# A nanobody against the SIRV coat protein

## The starting design

The target is the SIRV coat protein, or possibly one domain of it, and the binder is a 125-residue nanobody. All structures and outcomes here come from computation, not from binding measurements.

Target sequence: MQTNVPKFTAVAEQVSAVLSQYGITGPNRAIYQGFGLKVARALNRLGGGPALVNMINGLKAYYISAFNANPTVLDAVTDIITGSPTGYVSGGSGHHHHHH

Starting nanobody: QVQLVETGGGLVQAGGSLRLSCAASGRTSSIKIMAWFRQAPGTEREFVALISRNGSAGYADSVKGRFVISRDNDKNMAYLQMNSLKSEDTAIYYCGAIPDPSMDPDDLMDKIDYWGQGTQVTVSS

Predicted complex (target, then binder):
Amino acid sequence: MQTNVPKFTAVAEQVSAVLSQYGITGPNRAIYQGFGLKVARALNRLGGGPALVNMINGLKAYYISAFNANPTVLDAVTDIITGSPTGYVSGGSGHHHHHH
Amino acid sequence: QVQLVETGGGLVQAGGSLRLSCAASGRTSSIKIMAWFRQAPGTEREFVALISRNGSAGYADSVKGRFVISRDNDKNMAYLQMNSLKSEDTAIYYCGAIPDPSMDPDDLMDKIDYWGQGTQVTVSS
Repeated sequence: MQTNVPKFTAVAEQVSAVLSQYGITGPNRAIYQGFGLKVARALNRLGGGPALVNMINGLKAYYISAFNANPTVLDAVTDIITGSPTGYVSGGSGHHHHHH
Repeated sequence: QVQLVETGGGLVQAGGSLRLSCAASGRTSSIKIMAWFRQAPGTEREFVALISRNGSAGYADSVKGRFVISRDNDKNMAYLQMNSLKSEDTAIYYCGAIPDPSMDPDDLMDKIDYWGQGTQVTVSS
């Protein structure tokens, strides 16, 4: 198992880049920085797999319900921190079903 | 301060439906979020669904499209309608409550201030 979870400063920089892309300004940035830190901590604790997916889904639901966070931004923050490109959804990419 | 009691669990065949209820009592006006979690033997408790006082709801990917959470703020009730049940849904289902959401939760489980005792759901073929 690799421990490539970004350090706190790397997480803050990754999240900030996403927020700038989406035009998020002012105090709402803190909501997404907090979310990003929690995703990074979950990744470090759980490593991956269904447990991580479930934790992230719960965190997204919590931030939407508690803070009216934008789901699209939460998804983008998740993707940059976990290293899962938004456009890559299959287990084999263009080589997909014949690789798996 | 807040007590939660889950009801409605039972044995149901795969493909069937079941509705869980969570009754809250005590200082319920402070409850902002009600949630359902579940735990199968040998696993950690996992998120299923949550709902805010204004009706905004969220779901785990594994139940999205099959389960519907709702709440009745006047009766201090939350409900989980479970449809198209699968054997993988077999678990003890727990109701949880969050009185005041935090900007910086370390873990979703750590932010549930009150838990019920749970209700067993068993899905058989």

Numbering is sequential along each chain rather than by an antibody scheme. Residues belong to the binder unless marked as the target's.

The nanobody sits on a helical surface. Ile33 in CDR1, Leu50 in CDR2, and Ile98, Pro101, Pro105 and Leu108 in CDR3 gather around target Tyr62. Framework Phe47 lies against target Asn57, Gly58 and Ala61, while Met103 reaches target Ile31 and Phe67. Asp104, Asp106 and Asp107 form salt bridges with a basic patch made of target Lys38, Arg41 and Arg45.

## CDR3 and the basic patch

Round 1 combines Ile33→Phe, Asp104→Trp and Asp107→Gln, and is a poorer predicted binder than the start. No reliable pose emerges. Removing the charges facing target Lys38 and Arg45 could be responsible, as could added bulk beside target Tyr62.

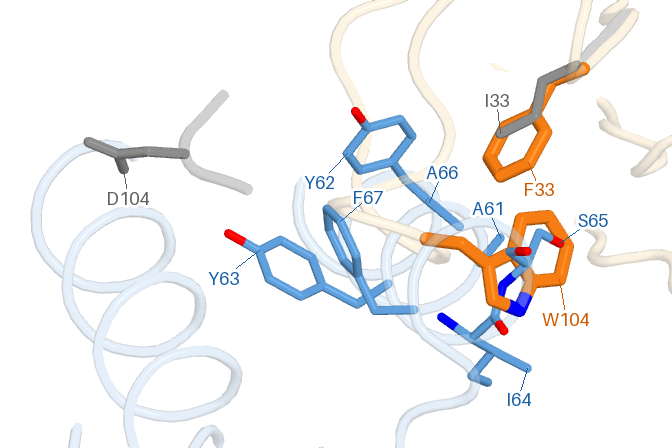
Asp104→Trp and Ile33→Phe, overlaid on the earlier pose near target Ala61 to Phe67, with old side chains gray, new ones orange and target residues blue. Here and below, any dashes link polar atoms that lie close in one sampled model; a bond that most other predictions lack is treated as absent in the text.

In round 2, Asp107→Asn with Leu108→Ile comes out ahead in the prediction and becomes the current lead. Neutral Asn107 stays against target Met55 but loses the salt bridge to target Arg45, and Ile108 still covers target Gly58 and Tyr62. Asp104 and Pro105 also lose their bonds to target Lys38. The contacts do not explain the gain, but suggest that these salt bridges are dispensable.

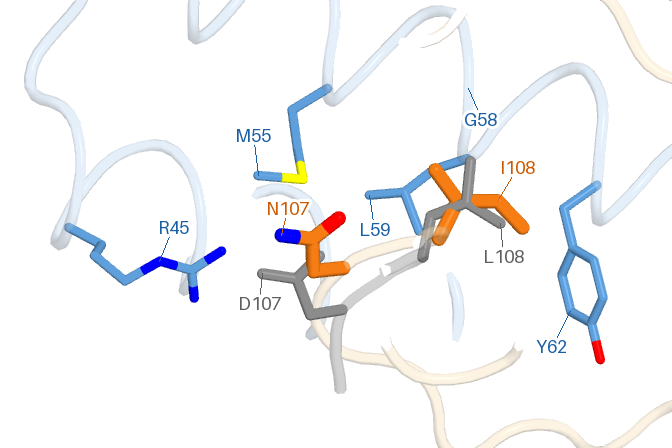
Leu108→Ile and Asp107→Asn beside target Arg45, Met55, Gly58 and Tyr62.

Round 3 tries Pro101→Val and Ile108→Thr, which is predicted to bind far worse. The complex has no dependable pose. Both original residues touch target Tyr62, so losing proline's rigidity or making position 108 smaller and polar may disturb that packing.

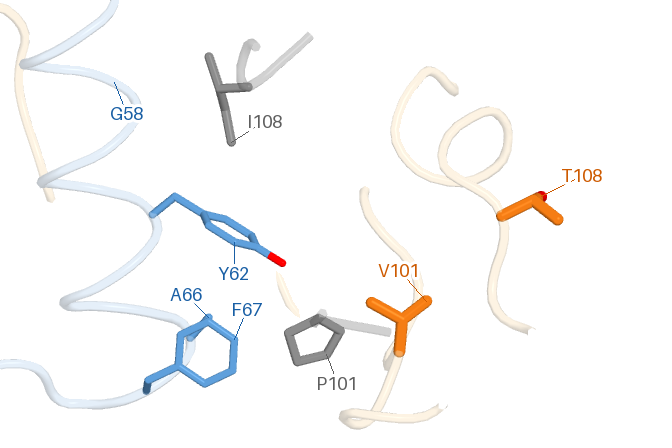
Pro101→Val and Ile108→Thr on the earlier pose, with target Gly58, Tyr62, Ala66 and Phe67.

Asp104→Lys, alone in round 4, is expected to be a weaker binder. The aspartate only grazes target Lys38; the lysine finds no lasting partner, and the nanobody docks differently. Repulsion from the basic patch is a plausible cause.

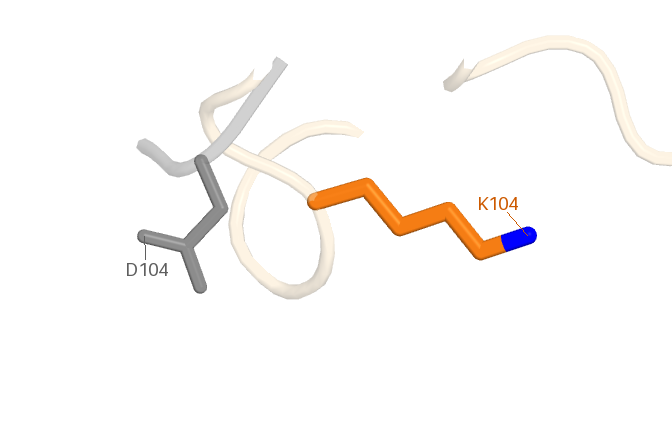
Asp104→Lys, with the old binder superposed on the new pose.

## CDR2 and the helix face

Round 5 pairs Gly58→Pro with Ile108→Leu and falls far behind in the prediction, without a credible pose. Binder Gly58 lightly touches target Ala61, and proline may distort the backbone there. Leucine at 108 docked in the starting design, although its share in this loss is unknown.

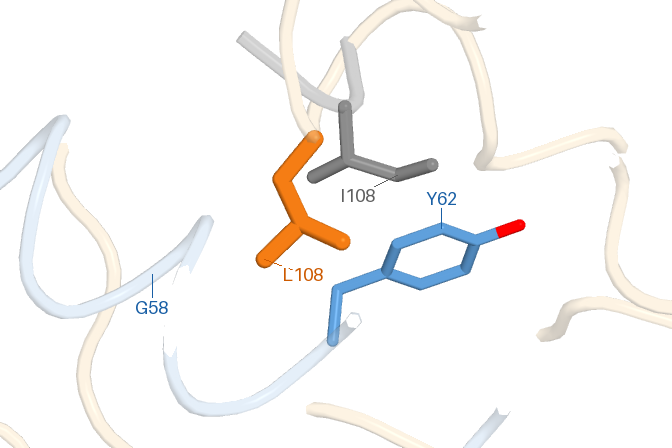
Ile108→Leu beside target Gly58 and Tyr62.

With Leu50→Asp, round 6 gives a much poorer predicted binder. No convincing pose remains. The leucine rests on target Ala61 and Tyr62, where a carboxylate would probably shed water without gaining a compensating partner.

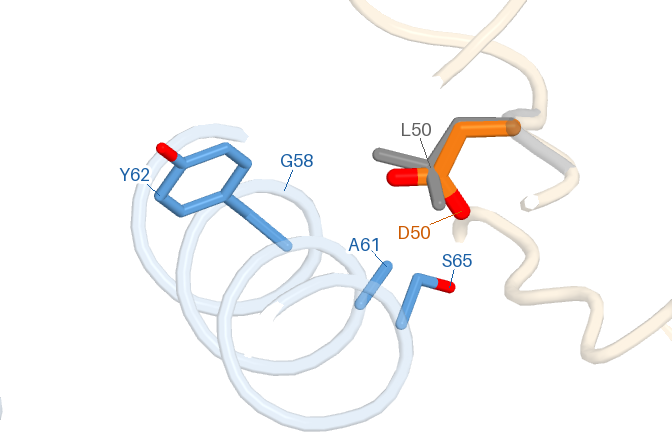
Leu50→Asp on the earlier pose, facing target Gly58, Ala61, Tyr62 and Ser65.

Ser56→Lys in round 7 is predicted to bind far better and is carried forward. The backbone hydrogen bond to target Ser65 persists, and a new hydrogen bond reaches target Asn68, in a loop. Lysine's length probably makes this possible. Elsewhere, Asp61 and Asp104 gain backbone hydrogen bonds with target Asn57 and Lys38 respectively, and Met103 settles against target Tyr63.

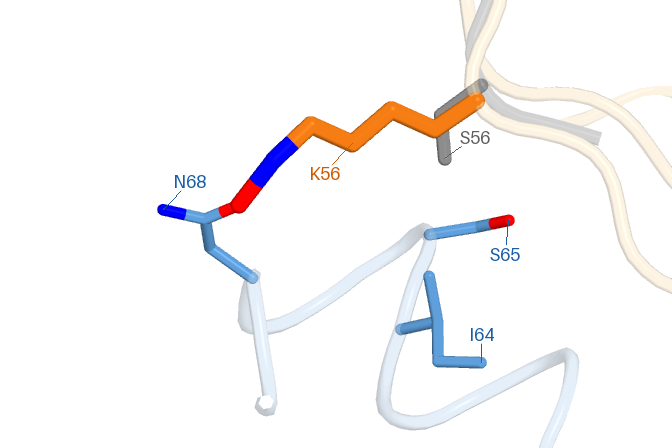
Ser56→Lys near target Ile64, Ser65 and Asn68.

## The CDR3 tip and flanking contacts

Round 8 makes the replacement Pro101→Tyr and comes out behind in the prediction. Proline lies against target Tyr62 and Ala66, whereas tyrosine holds no stable contact. Ser102 loses its backbone hydrogen bond to target Tyr62, and Ile33 leaves target Ser65 and Ala66. New hydrogen bonds from Lys32 and Ser52 apparently do not compensate.

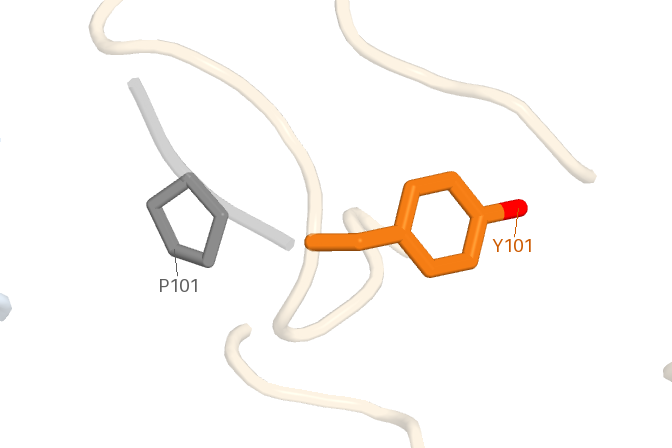
Pro101→Tyr, with the old binder superposed on the new pose.

Ile33→Thr, Lys56→Leu and Pro105→Leu together, in round 9, are expected to make a much weaker binder. The pose is unresolved. Leucine cannot hydrogen-bond to target Asn68 through its side chain, and the other replacements alter packing on target Tyr62; any of them could matter.

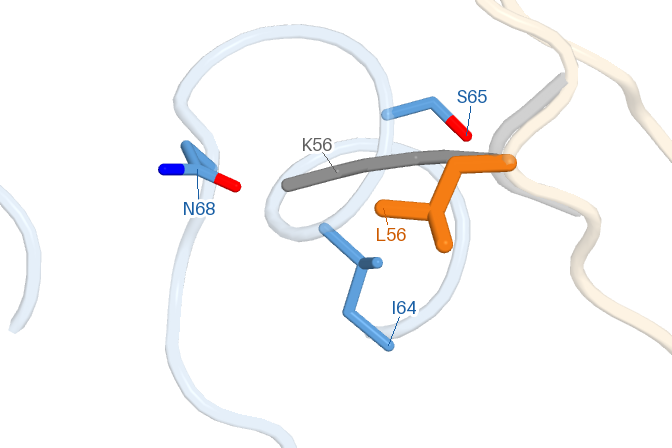
Lys56→Leu on the earlier pose, near target Ile64, Ser65 and Asn68.

Round 10 introduces Asp100→Arg, Pro101→Tyr and Lys111→Tyr, giving a better predicted binder and a new current lead. Tyr111 rests against target Tyr62, which the lysine only brushed, and Arg100 now grazes the same ring. Tyr101 lies on target Ala66 and Phe67, while Glu46 and Ile108 pick up target Asn54 and Met55 respectively. Since Tyr101 alone fares worse, its companions may help seat it, perhaps with Tyr111 taking over the proline's contact with target Tyr62.

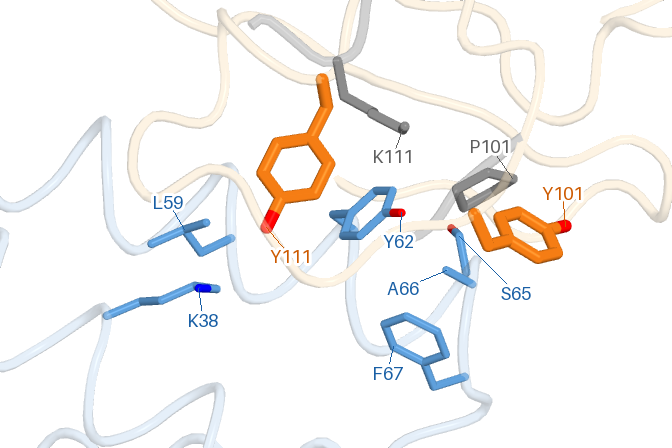
Pro101→Tyr and Lys111→Tyr around target Tyr62, Ala66 and Phe67.

In round 11, Leu50→Gln with Pro105→Glu is predicted to bind far worse. No trustworthy pose is found. The proline's backbone bonds to target Lys38, so that change may contribute, but a polar residue against target Ala61 and Tyr62 echoes round 6.

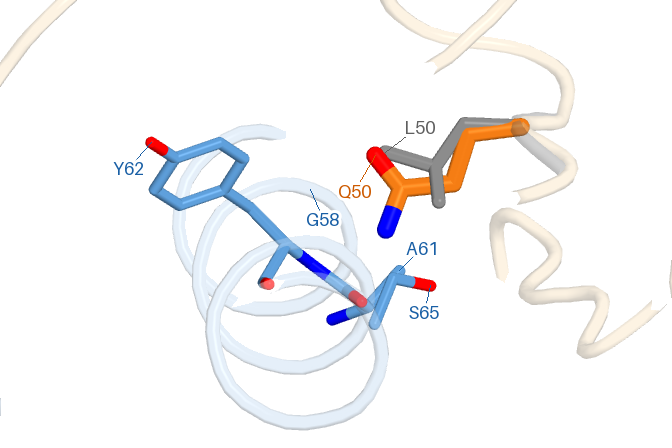
Leu50→Gln on the earlier pose, facing target Ala61, Tyr62 and Ser65.

Round 12, Met103→Trp plus Asp106→Lys, ends up far behind in the prediction and has no settled pose. Tryptophan may not fit where flexible methionine meets target Tyr63 and Phe67. Lysine also reverses a charge paired with target Lys38 and Arg41.

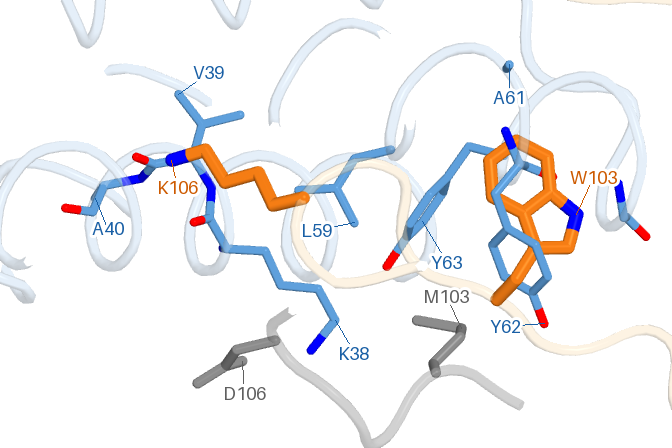
Met103→Trp and Asp106→Lys on the earlier pose, near target Lys38, Tyr62 and Tyr63.

## Around target Tyr62

Round 13 combines Ile33→Leu, Tyr59→Phe and Tyr111→Asn, and is a much poorer predicted binder. Leu33 keeps target Tyr62 and Ser65, and Phe59 still skims target Asn57. Asn111 trades ring packing on target Tyr62 for a hydrogen bond, and Ile108 loses target Met55. The missing aromatic is a likely, though not isolated, cause.

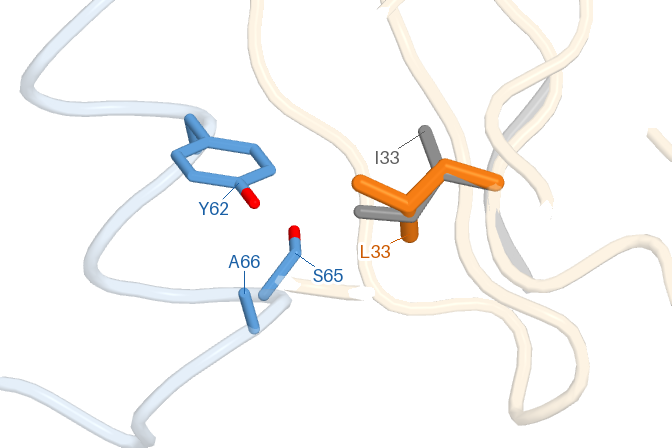
Ile33→Leu beside target Tyr62, Ser65 and Ala66.

Ile98→Leu and Ile108→Leu in round 14 are expected to yield a far weaker binder. Both still touch target Tyr62, but position 108 loses target Met55, and Asp106 loses its salt bridge to target Lys38. These modest shifts hardly explain so large a drop; side-chain branching may matter here.

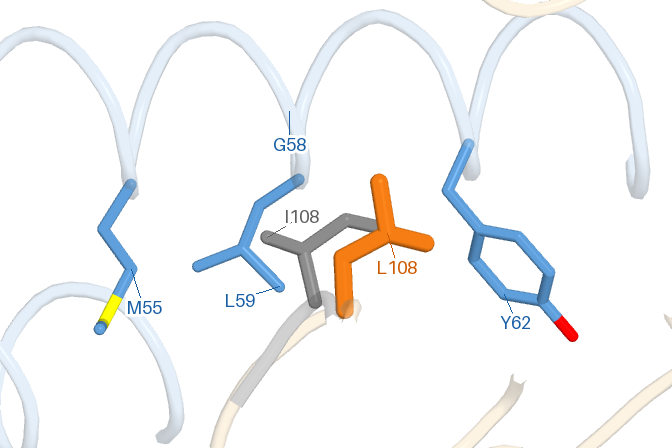
Ile108→Leu against target Met55, Gly58, Leu59 and Tyr62.

For round 15, Gly58→Leu and Tyr111→Ser, the prediction is far worse binding. The nanobody adopts another pose, with Leu58 against target Lys60 and Ser111 making no steady contact. Either added bulk in CDR2 or the loss of the ring beside target Tyr62 could displace it.

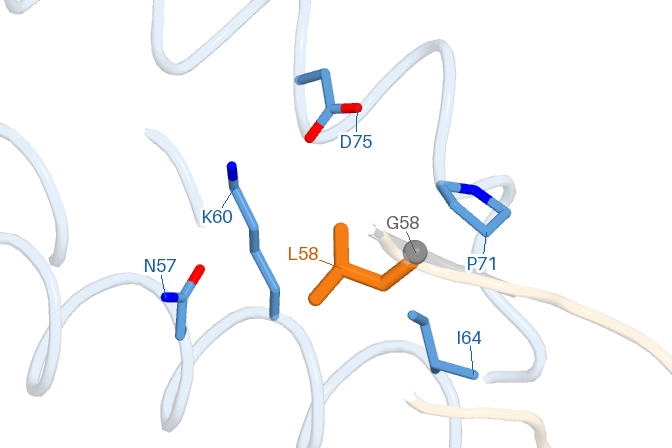
Gly58→Leu near target Asn57, Lys60 and Ile64, with the old binder superposed on the new pose.

Round 16 tests Asp104→Tyr with Tyr111→Trp and comes out far behind in the prediction. Position 104 still only brushes target Lys38, now without a complementary charge. Trp111 spreads over target Gly58, Leu59 and Tyr62, while Ile108 loses target Tyr62, suggesting that the larger ring crowds its neighbour.

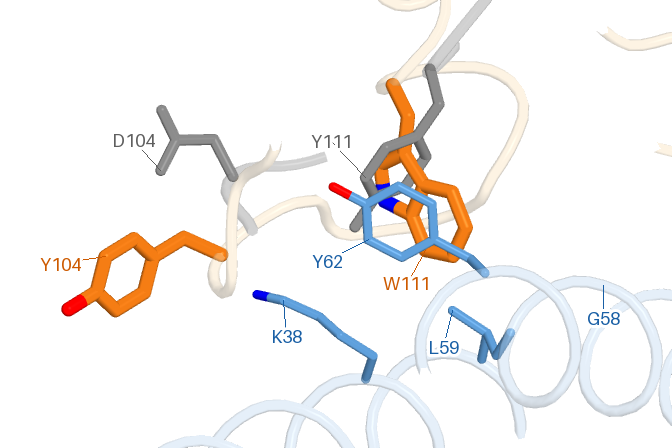
Tyr111→Trp and Asp104→Tyr with target Lys38, Gly58, Leu59 and Tyr62.

Round 17, Pro99→Val with Pro105→Tyr, is predicted to bind better and is kept. Position 99 has no lasting target contact before or after. Position 105 gives up its backbone hydrogen bond to target Lys38 and Asp106 its salt bridge there, while Ile108 gains target Leu59. The contacts say little about the gain; removing prolines may let CDR3 settle differently.

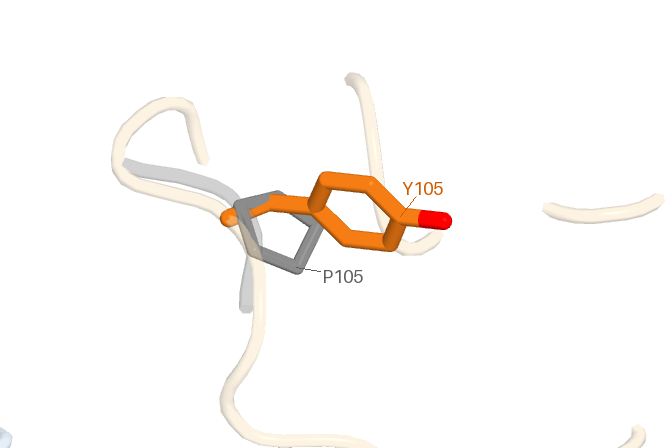
Pro105→Tyr in close-up.

## The final interface

The round 17 design is the best overall, a far better predicted binder than the start, with a confidently modelled interface. It carries Ser56→Lys, Pro99→Val, Asp100→Arg, Pro101→Tyr, Pro105→Tyr, Asp107→Asn, Leu108→Ile and Lys111→Tyr.

Final nanobody: QVQLVETGGGLVQAGGSLRLSCAASGRTSSIKIMAWFRQAPGTEREFVALISRNGKAGYADSVKGRFVISRDNDKNMAYLQMNSLKSEDTAIYYCGAIVRYSMDYDNIMDYIDYWGQGTQVTVSS

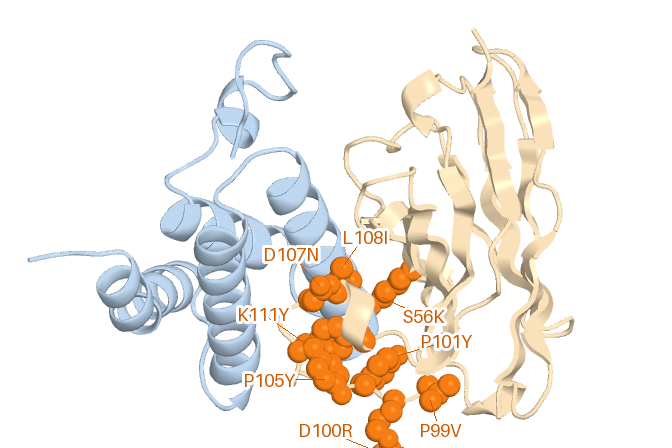
The whole final complex, with the target pale blue, the binder pale orange and side chains that differ from the start as orange spheres.

The predictions favor a close-fitting, largely nonpolar collar around target Tyr62: Ile33, Leu50, Ile98, Ile108 and Tyr111, with Phe47 further along the helix and a backbone hydrogen bond from Ser102. Met103 and Tyr101 cover target Phe67, though Tyr101 is favored only alongside Arg100 and Tyr111.

At the edges, they favor a long hydrogen-bond donor at 56 to reach target Asn68, and they retain Asp106 opposite target Arg41. The salt bridges to target Lys38 and Arg45 appear expendable.

The clearest things to avoid are a polar or charged residue at 50 and a positive charge at 104. Designs that reshape the collar, even by swapping isoleucine for leucine, or that replace binder Gly58 or pair Trp103 with Lys106, are also predicted to bind worse, although that evidence comes from combined replacements.